# Nanobody design against a bacterioferritin

The target is a bacterioferritin from Planctomycetota, a member of a family of iron-storage proteins.

Target sequence: MDKEKIIEILNKVRVEELTAIMQYLQHHYRAKGINSPGVSEIFKKISITEMKHAYIVAERITALGGMPTTKIDKINVPEKLEDMIKENYEVEKVAIEDFKKCIKEVSEDITTRRMLEDILADEEEHLDELGKLLED

The site is a mostly helical surface, rich in charged side chains, and the binder is a 117-residue nanobody. Residues are numbered sequentially along each chain, not by an antibody scheme.

Starting nanobody: QVQLVESGGGLVQSGDSLRLSCTASGRISSFIYVGWYRQAPGKRRELVADINYLDNTGYADSVKGRFTISRDNTKDTVYLQMNSLKPEDTAVYYCNAYSHSEKQYYWGKGTQVTVSS

Here is the predicted structure of the unmutated complex.
Amino acid sequence: MDKEKIIEILNKVRVEELTAIMQYLQHHYRAKGINSPGVSEIFKKISITEMKHAYIVAERITALGGMPTTKIDKINVPEKLEDMIKENYEVEKVAIEDFKKCIKEVSEDITTRRMLEDILADEEEHLDELGKLLED
Amino acid sequence: QVQLVESGGGLVQSGDSLRLSCTASGRISSFIYVGWYRQAPGKRRELVADINYLDNTGYADSVKGRFTISRDNTKDTVYLQMNSLKPEDTAVYYCNAYSHSEKQYYWGKGTQVTVSS
């Protein structure tokens, strides 16, 4: 697999990570209600993990001779705390499937594959945390 | 503490096959990836092959088409089938695994493979 294709895949991942940072931070700032202190702290903690992901991905892009993107997609900031949790749960589900696809596409670059696998494990933990918040 | 134990090494002739086994003392499926490295005298340790928990595999160019990695979760074992062995494959072969939950690498003690011409 040539480096240009791997860089393209990693920049798509980087857009997702940067978008997640901004969305989780905004939800952290906007979280209100009696349950918000604990949930708000979860959003902040996840945003920090996504920052580490964006950093690691950018280092790999640079090592391959590429330029890490600074682009983000549109974020969604619902009014209600429960709707923020549902939104992020769905975002994590999509991200997990995107990571699995990316991992298959870069499998010949073992360094890149292993980096993405470690990030994917974090995303699966985020989905589990958010899922527990949605249970009664 | 997880332990990784390699077996199946030995002395063989060029063109022969060997199968290495790496058995974990815990659940092999709990690792993000499990793989094989090798180190010949005077050389750096190099990745030979690995398999992740999604069953994606990776191989070094020097072994593609000759070596096959597989996993049996019921036996907590990863295998390396080595066909068409060459003298250049002579090395100590190490099993390696990575646990995301522990943020830790595990290494076996290695098994010697010697391929005579």
């Amino acid at each position: 697999m040539d480096k240009e294709k791997i860089i393209e895949i990693l920049n798509k991942v980087r857009v997702e990570e940067l978008t997640a940072i901004m969305q989780y931070l905004q939800h952290h700032y906007r979280a209100k209600g009696i349950n918000s202190p604990g949930v708000s702290e979860i959003f902040k903690k996840i945003s920090i993990t996504e920052m580490k992901h964006a950093y690691i991905v950018a280092e790999r892009i640079t090592a391959l001779g590429g330029m890490p993107t600074t682009k983000i997609d549109k974020i969604n900031v619902p009014e209600k705390l429960e709707d923020m949790i549902k939104e992020n749960y769905e975002v994590e589900k999509v991200a997990i499937e995107d990571f699995k696809k990316c991992i298959k596409e870069v499998s010949e670059d073992i360094t890149t594959r292993r980096m993405l696998e470690d990030i994917l494990a974090d995303e699966e933990e985020h989905l589990d945390e958010l899922g527990k918040l949605l249970e009664d | 503490q997880v332990q990784l134990v390699e077996s199946g090494g030995g002395l063989v002739q060029s063109g022969d096959s060997l199968r290495l086994s790496c058995t974990a003392s815990g659940r092999i499926s709990s690792f993000i990836y499990v793989g094989w490295y090798r180190q010949a005298p005077g050389k750096r340790r190099e990745l030979v092959a690995d398999i992740n928990y999604l069953d994606n595999t990776g191989y070094a160019d020097s072994v593609k088409g000759r070596f096959t990695i597989s996993r049996d979760n019921t036996k907590d074992t990863v295998y390396l089938q080595m066909n068409s062995l060459k003298p250049e494959d002579t090395a100590v072969y190490y099993c390696n695994a990575y646990s995301h939950s522990e943020k830790q690498y595990y290494w076996g003690k290695g098994t010697q493979v010697t391929v005579s011409s």

All structures and binding outcomes here are computed, not measured. Each design is built on the best design so far and compared with it.

## 1. Y33Q and Y59V

Binder Y33, in CDR1, packs against target R114, while Y59, in CDR2, only grazes target I110. The two mutations likely disfavor complex formation in the model and are dropped. The variant has no reliable pose. Losing an aromatic face against the arginine may matter, but the two effects cannot be separated.

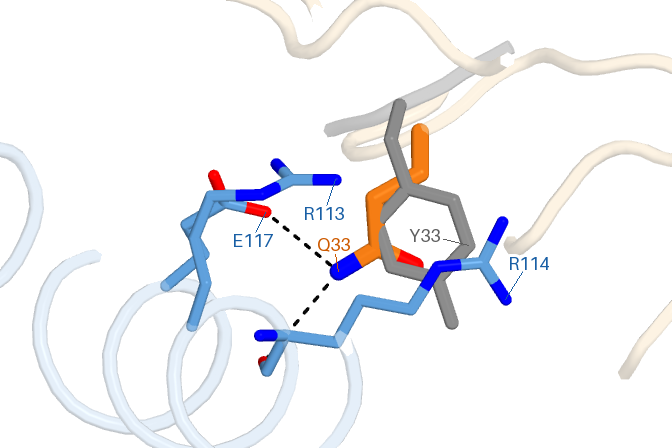
Y33Q near target R113, R114 and E117, with the old side chain gray, the new one orange and the target's residues blue. These views use one predicted model apiece and draw its polar contacts as dashes; the description keeps to bonds found in a majority of the models.

## 2. Y33N and N52R

Binder Y33 lies against target R114, and N52, in CDR2, packs on and hydrogen-bonds to target E117. Due to these mutations, the predicted interaction is badly undermined, and the starting design stays. The binder cannot be placed with confidence. Arginine might complement a glutamate, but may be too long for the space asparagine fills.

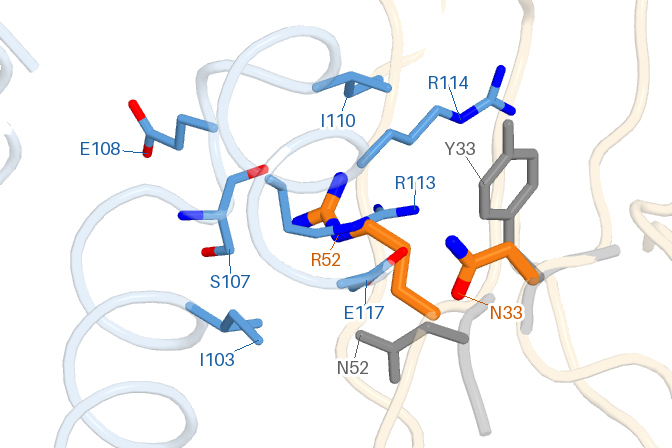
N52R and Y33N overlaid on the earlier pose, near target R113, R114 and E117.

## 3. N52I, Y53K and Y98F

All three original binder residues make hydrogen bonds: N52 to target E117, Y53 (CDR2) to target E124, and Y98 (CDR3) to target D118. Taken together, the mutations appear to strongly disfavor predicted binding and are discarded. No dependable pose emerges. Isoleucine and phenylalanine lack side-chain hydrogen-bond donors, a plausible cost on this acidic surface.

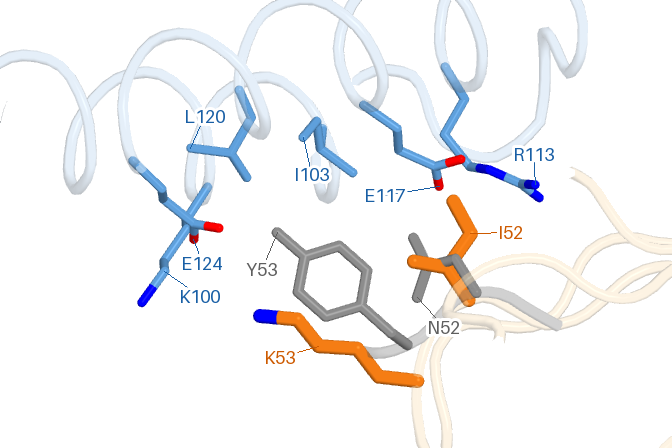
N52I and Y53K overlaid on the earlier pose, near target E117, L120 and E124.

## 4. Y53H

Binder Y53 reaches target E124 with a hydrogen bond. With Y53H present, the binder's hold is expected to loosen, so tyrosine stays. The pose is uncertain, but the shorter histidine may fail to reach the carboxylate.

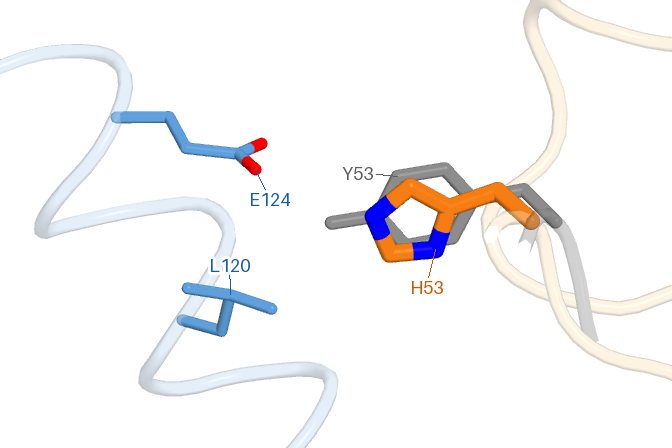
Y53H beside target L120 and E124.

## 5. Y33R

Binder Y33 rests on target R114, close to the acidic E117 and D118. Y33R likely favors complex formation in the model, and this becomes the best design so far.

R33 still packs on R114 and adds salt bridges to both acids, which probably outweigh the repulsion between the arginines. Binder Y98 loses its contacts with D118, and binder H100 its hydrogen bond there. Meanwhile, binder Y53 gains packing on target L120, and binder K103 a salt bridge to target E125.

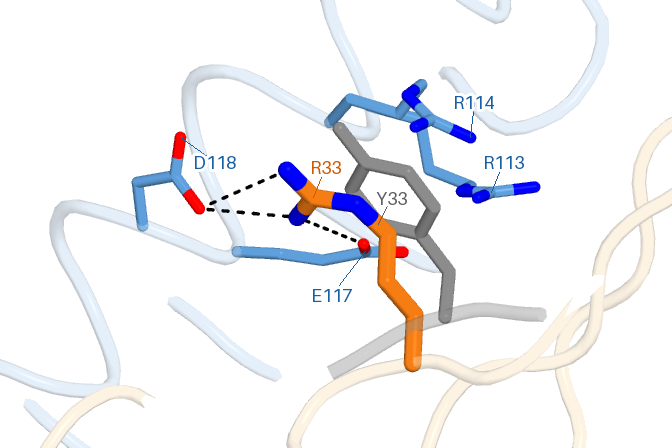
Y33R among target R113, R114, E117 and D118.

## 6. R33H

Binder R33 bridges target E117 and D118 while packing on R114. Due to R33H, the modelled interaction is severely undermined, and arginine is retained. No trustworthy pose results. Histidine is shorter and mostly neutral, so it probably cannot replace the salt bridges.

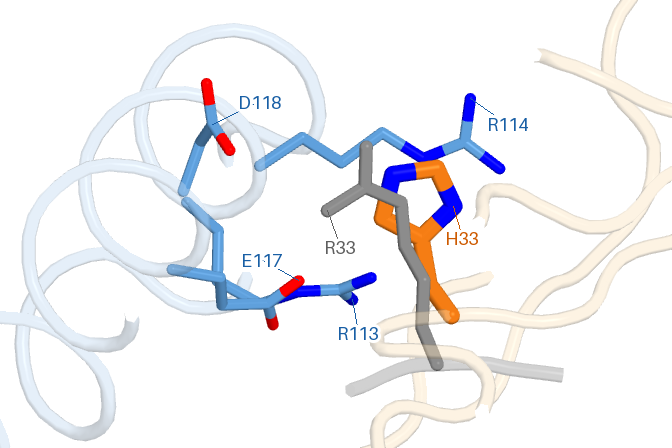
R33H among target R113, R114, E117 and D118.

## 7. D50P, N52Q and L54F

In binder CDR2, D50 forms salt bridges with target R113 and R114, N52 bonds to target E117, and L54 packs on target K100. As a set, the mutations appear to disfavor predicted binding heavily and are dropped. The binder's placement is unresolved. Proline removes a negative charge and constrains the backbone, though either larger neighbor could also be responsible.

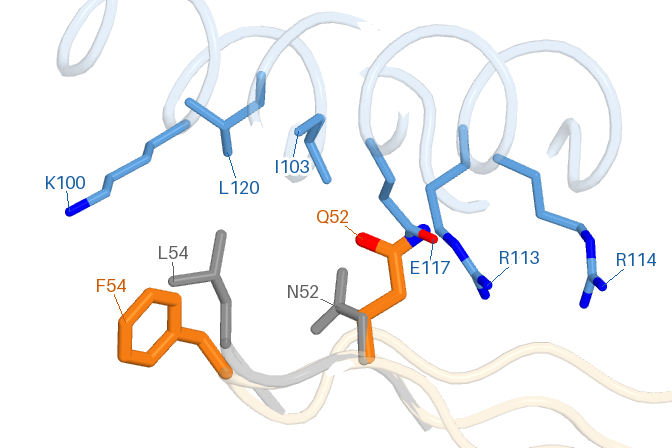
L54F and N52Q overlaid on the earlier pose, near target K100, I103 and E117.

## 8. I32L

Binder I32, in CDR1, packs on target E117 and A121. Provided I32L is present, the binder's hold is predicted to tighten, and the mutation is carried forward.

L32 keeps both contacts and adds target D118. Leucine branches farther from the backbone and may fit this stretch of helix better. Binder K103 loses its salt bridges to target D122 and E125, suggesting that they are dispensable.

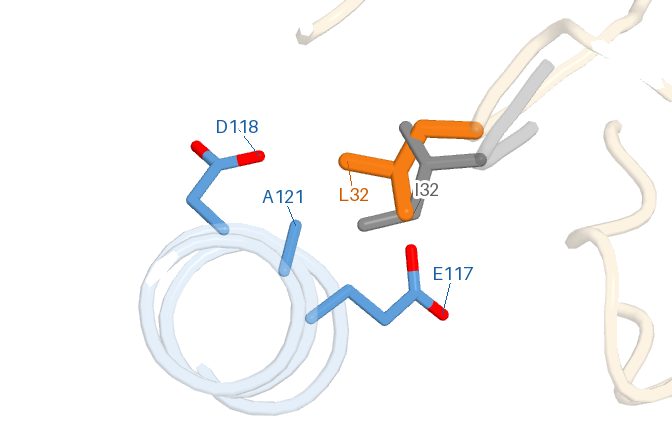
I32L against target E117, D118 and A121.

## 9. R33Q

Binder R33 pairs with target E117 and D118, and here also hydrogen-bonds to the backbone of target R114. R33Q likely disfavors complex formation by a wide margin in the model and is set aside.

Q33 packs on R114 and hydrogen-bonds to E117, while binder H100 regains its bond to D118. These neutral contacts seem a poor substitute for two salt bridges.

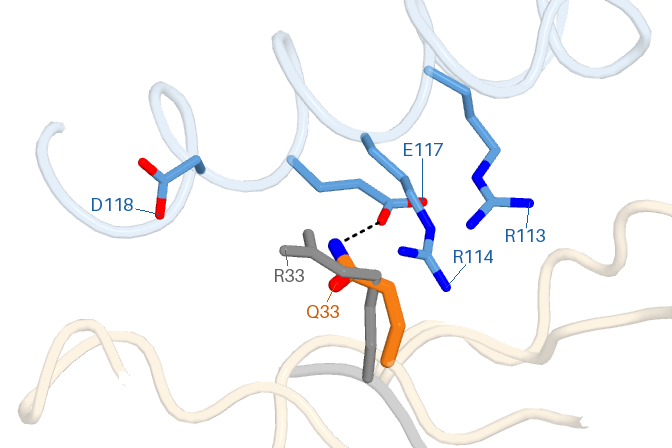
R33Q among target R113, R114, E117 and D118.

## 10. V34M, N56V and S101R

Binder V34 (CDR1) has no consistent target contact, N56 (CDR2) brushes target I103, K104 and R113, and S101 (CDR3) brushes target E125. Due to these mutations, the predicted interaction is reinforced, and all three are kept.

V56 packs on I103, whereas M34 and R101 make no lasting contact. The hydrophobic pairing is the visible explanation, but no design tests it alone.

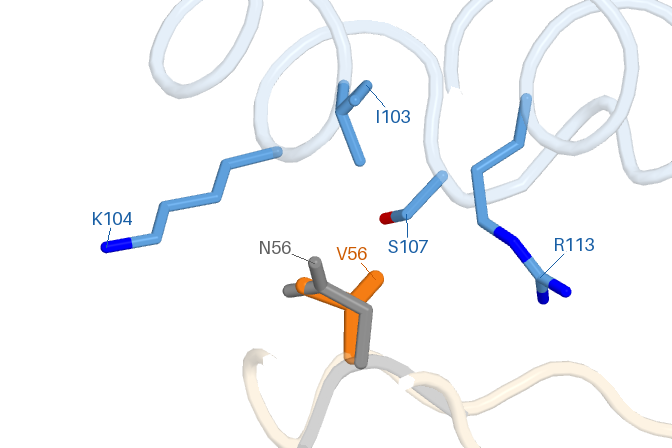
N56V near target I103, K104, S107 and R113.

## 11. L54V and G58L

Binder L54 packs on target K100, and G58, also in CDR2, lies at the fringe of target I110 and R113. Taken together, the mutations appear to sharply disfavor predicted binding, and neither is kept.

V54 still meets K100, and L58 packs on I110. Binder V56 gains a backbone hydrogen bond to R113 and binder H100 packs on target D118, but binder R33 loses its salt bridge to D118. That loss may outweigh the gains.

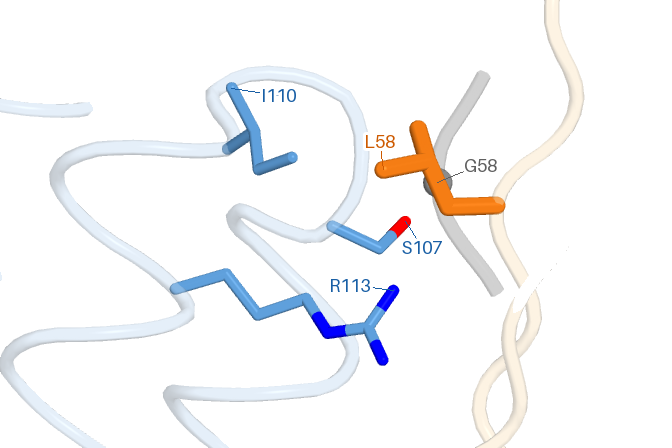
G58L near target S107, I110 and R113.

## 12. Y98I

Binder Y98 now only skims target D118. With Y98I present, the binder's hold is expected to loosen, so tyrosine remains.

I98 has no stable target contact, and binder R33 comes close to the like-charged target R113. The contacts explain little, though the tyrosine ring may help position R33.

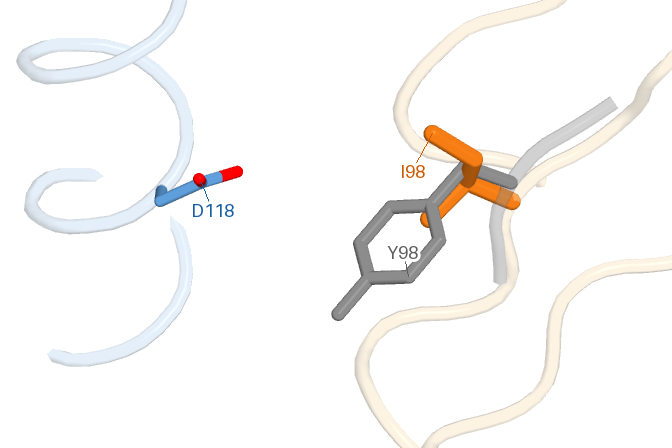
Y98I near target D118.

## 13. R33G and T57H

Binder R33 engages target R114, E117 and D118, while T57, in CDR2, has only marginal contact with target S107 and R113. The pair likely disfavors complex formation strongly in the model and is dropped. There is no reliable pose. Removing the arginine side chain is the probable cause, given the other results at 33, but T57H may contribute.

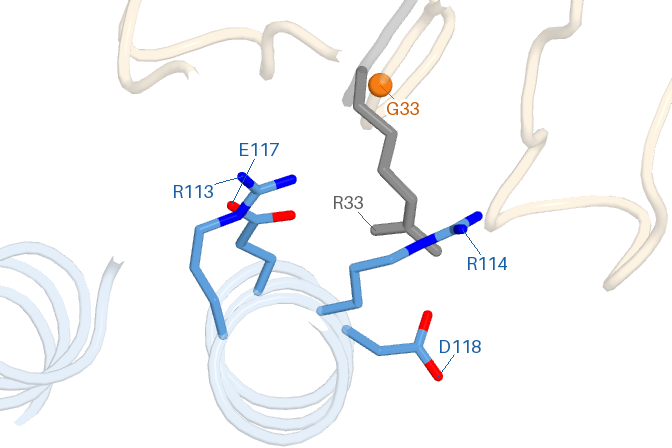
R33G among target R113, R114, E117 and D118.

## 14. D50E, Y53W and R101K

Binder D50 pairs with target R113 and R114, Y53 contacts target L120 and E124, and R101 has no regular partner. Due to these mutations, the computed interaction is greatly undermined, and none is adopted.

E50 keeps both salt bridges and packs on R114, but approaches the like-charged target E117. W53 packs on E117 and L120 without the hydrogen bond to E124, and K101 stays unengaged. Either the repulsion or the missing bond could explain the result.

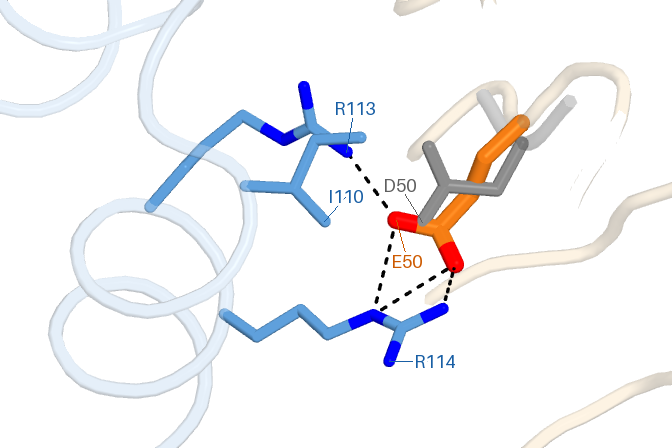
D50E near target I110, R113 and R114.

## 15. T57S and G58W

Binder T57 grazes target S107 and R113, and G58 grazes target I110 and R113. As a pair, the mutations appear to favor predicted binding, giving the best design so far.

S57 stays marginal, while W58 packs on target E108 and I110 and hydrogen-bonds to the E108 backbone. Binder D50 also gains packing on I110, binder L54 reaches target I103, and the backbone of binder V56 bonds to R113. The indole, a broad ring with a hydrogen-bond donor, plausibly suits this loop-helix junction, although it is not tested without S57.

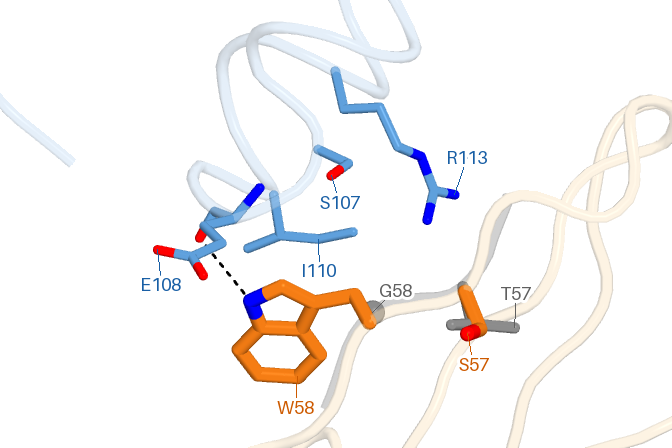
G58W and T57S near target S107, E108, I110 and R113.

## 16. L54I, W58M and K103P

Binder L54 packs on target K100 and I103, W58 covers target E108 and I110, and K103, in CDR3, has no steady partner. With these mutations present, the binder's hold is predicted to loosen greatly, and they are discarded.

I54 keeps both contacts, P103 makes none, and M58 retains only I110. Three further binder contacts disappear: R33 with target D118, framework Y37 with target R114, and D50 with I110. Losing the indole may unsettle the interface, but the proline or isoleucine could too.

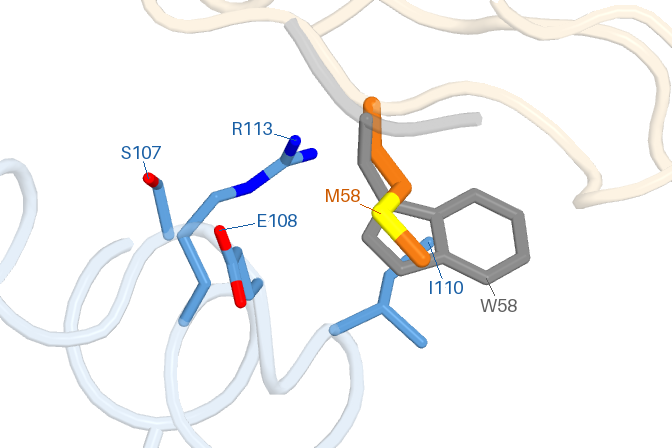
W58M near target S107, E108, I110 and R113.

## 17. R33Y

Binder R33 packs on target R114 and bridges E117 and D118. Returning to tyrosine likely disfavors complex formation in the model, so arginine stays.

Y33 keeps only the packing on R114. Binder H100 recovers its bond to D118, but binder D50 leaves target I110 and binder V56 loses its bond to target R113. The salt bridges again seem to be what sets arginine apart.

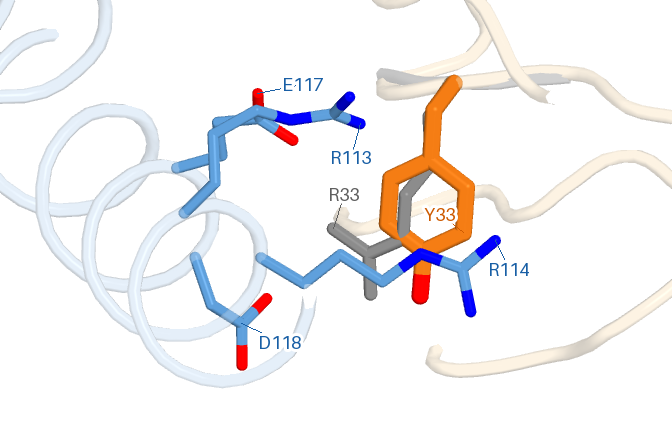
R33Y among target R113, R114, E117 and D118.

## 18. Y53R

Binder Y53 packs on target L120 and hydrogen-bonds to target E124. Under Y53R, the predicted interaction is essentially undisturbed, and the best design so far keeps its place.

R53 forms a salt bridge with E124 but gives up L120. Binder V56 trades its bond to target R113 for packing on target S107, and binder L32 loses target E117. The gains and losses appear to cancel.

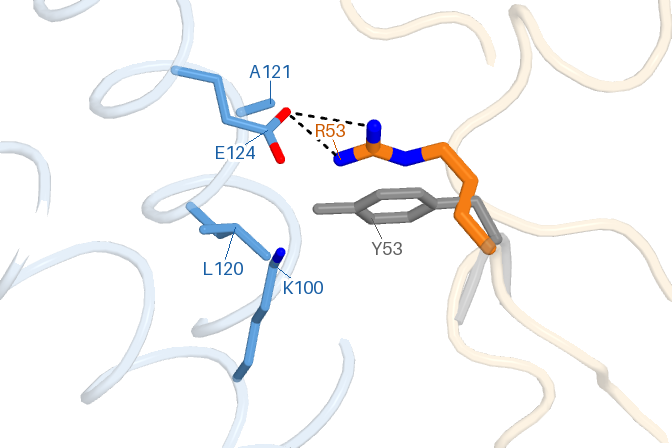
Y53R near target K100, L120, A121 and E124.

## The resulting design

Design 15 is the best overall, carrying I32L, Y33R, V34M, N56V, T57S, G58W and S101R. It is predicted to bind far better than the starting nanobody, and its interface is modelled with confidence.

Final nanobody: QVQLVESGGGLVQSGDSLRLSCTASGRISSFLRMGWYRQAPGKRRELVADINYLDVSWYADSVKGRFTISRDNTKDTVYLQMNSLKPEDTAVYYCNAYSHREKQYYWGKGTQVTVSS

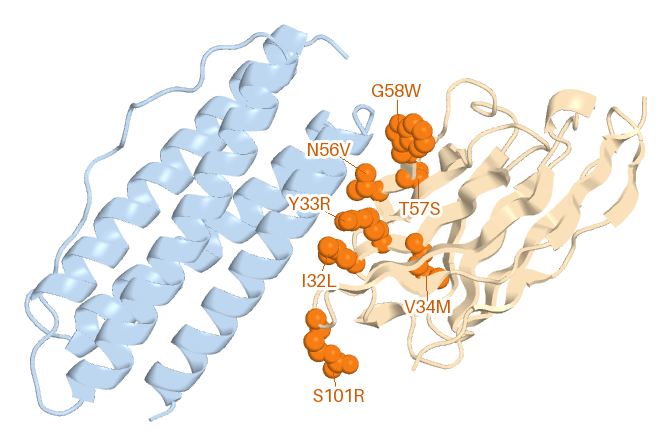
The final complex, with the target pale blue, the binder pale orange and the side chains that differ from the start as orange spheres.

## What the target wants

The predictions favor close charge matching around target R113, R114, E117 and D118. The clearest preference is arginine at binder position 33, which reaches both acids. Around it, binder D50 pairs with the two target arginines, Y37 hydrogen-bonds to R114, and N52 to E117. Designs that change D50 or N52 all fare much worse, though always with other mutations present.

On the flanks, the predictions favor well-fitted nonpolar side chains. Leucine is preferred to isoleucine at binder 32, over target E117, D118 and A121. Binder L54 covers target K100 and I103, and W58 covers target E108 and I110. Binder V56 adds a backbone bond to target R113, though the evidence for V56 and W58 comes from combined mutations. Binder 53 appears to need a long hydrogen-bond donor for target E124, either tyrosine or arginine, and binder H100 meets target A121 and D122.

The models argue against neutral residues at binder 33, histidine at 53 and isoleucine at 98. More tentatively, they discourage lengthening the acid at 50 and any change that draws binder R33 away from target D118, even when it adds packing elsewhere.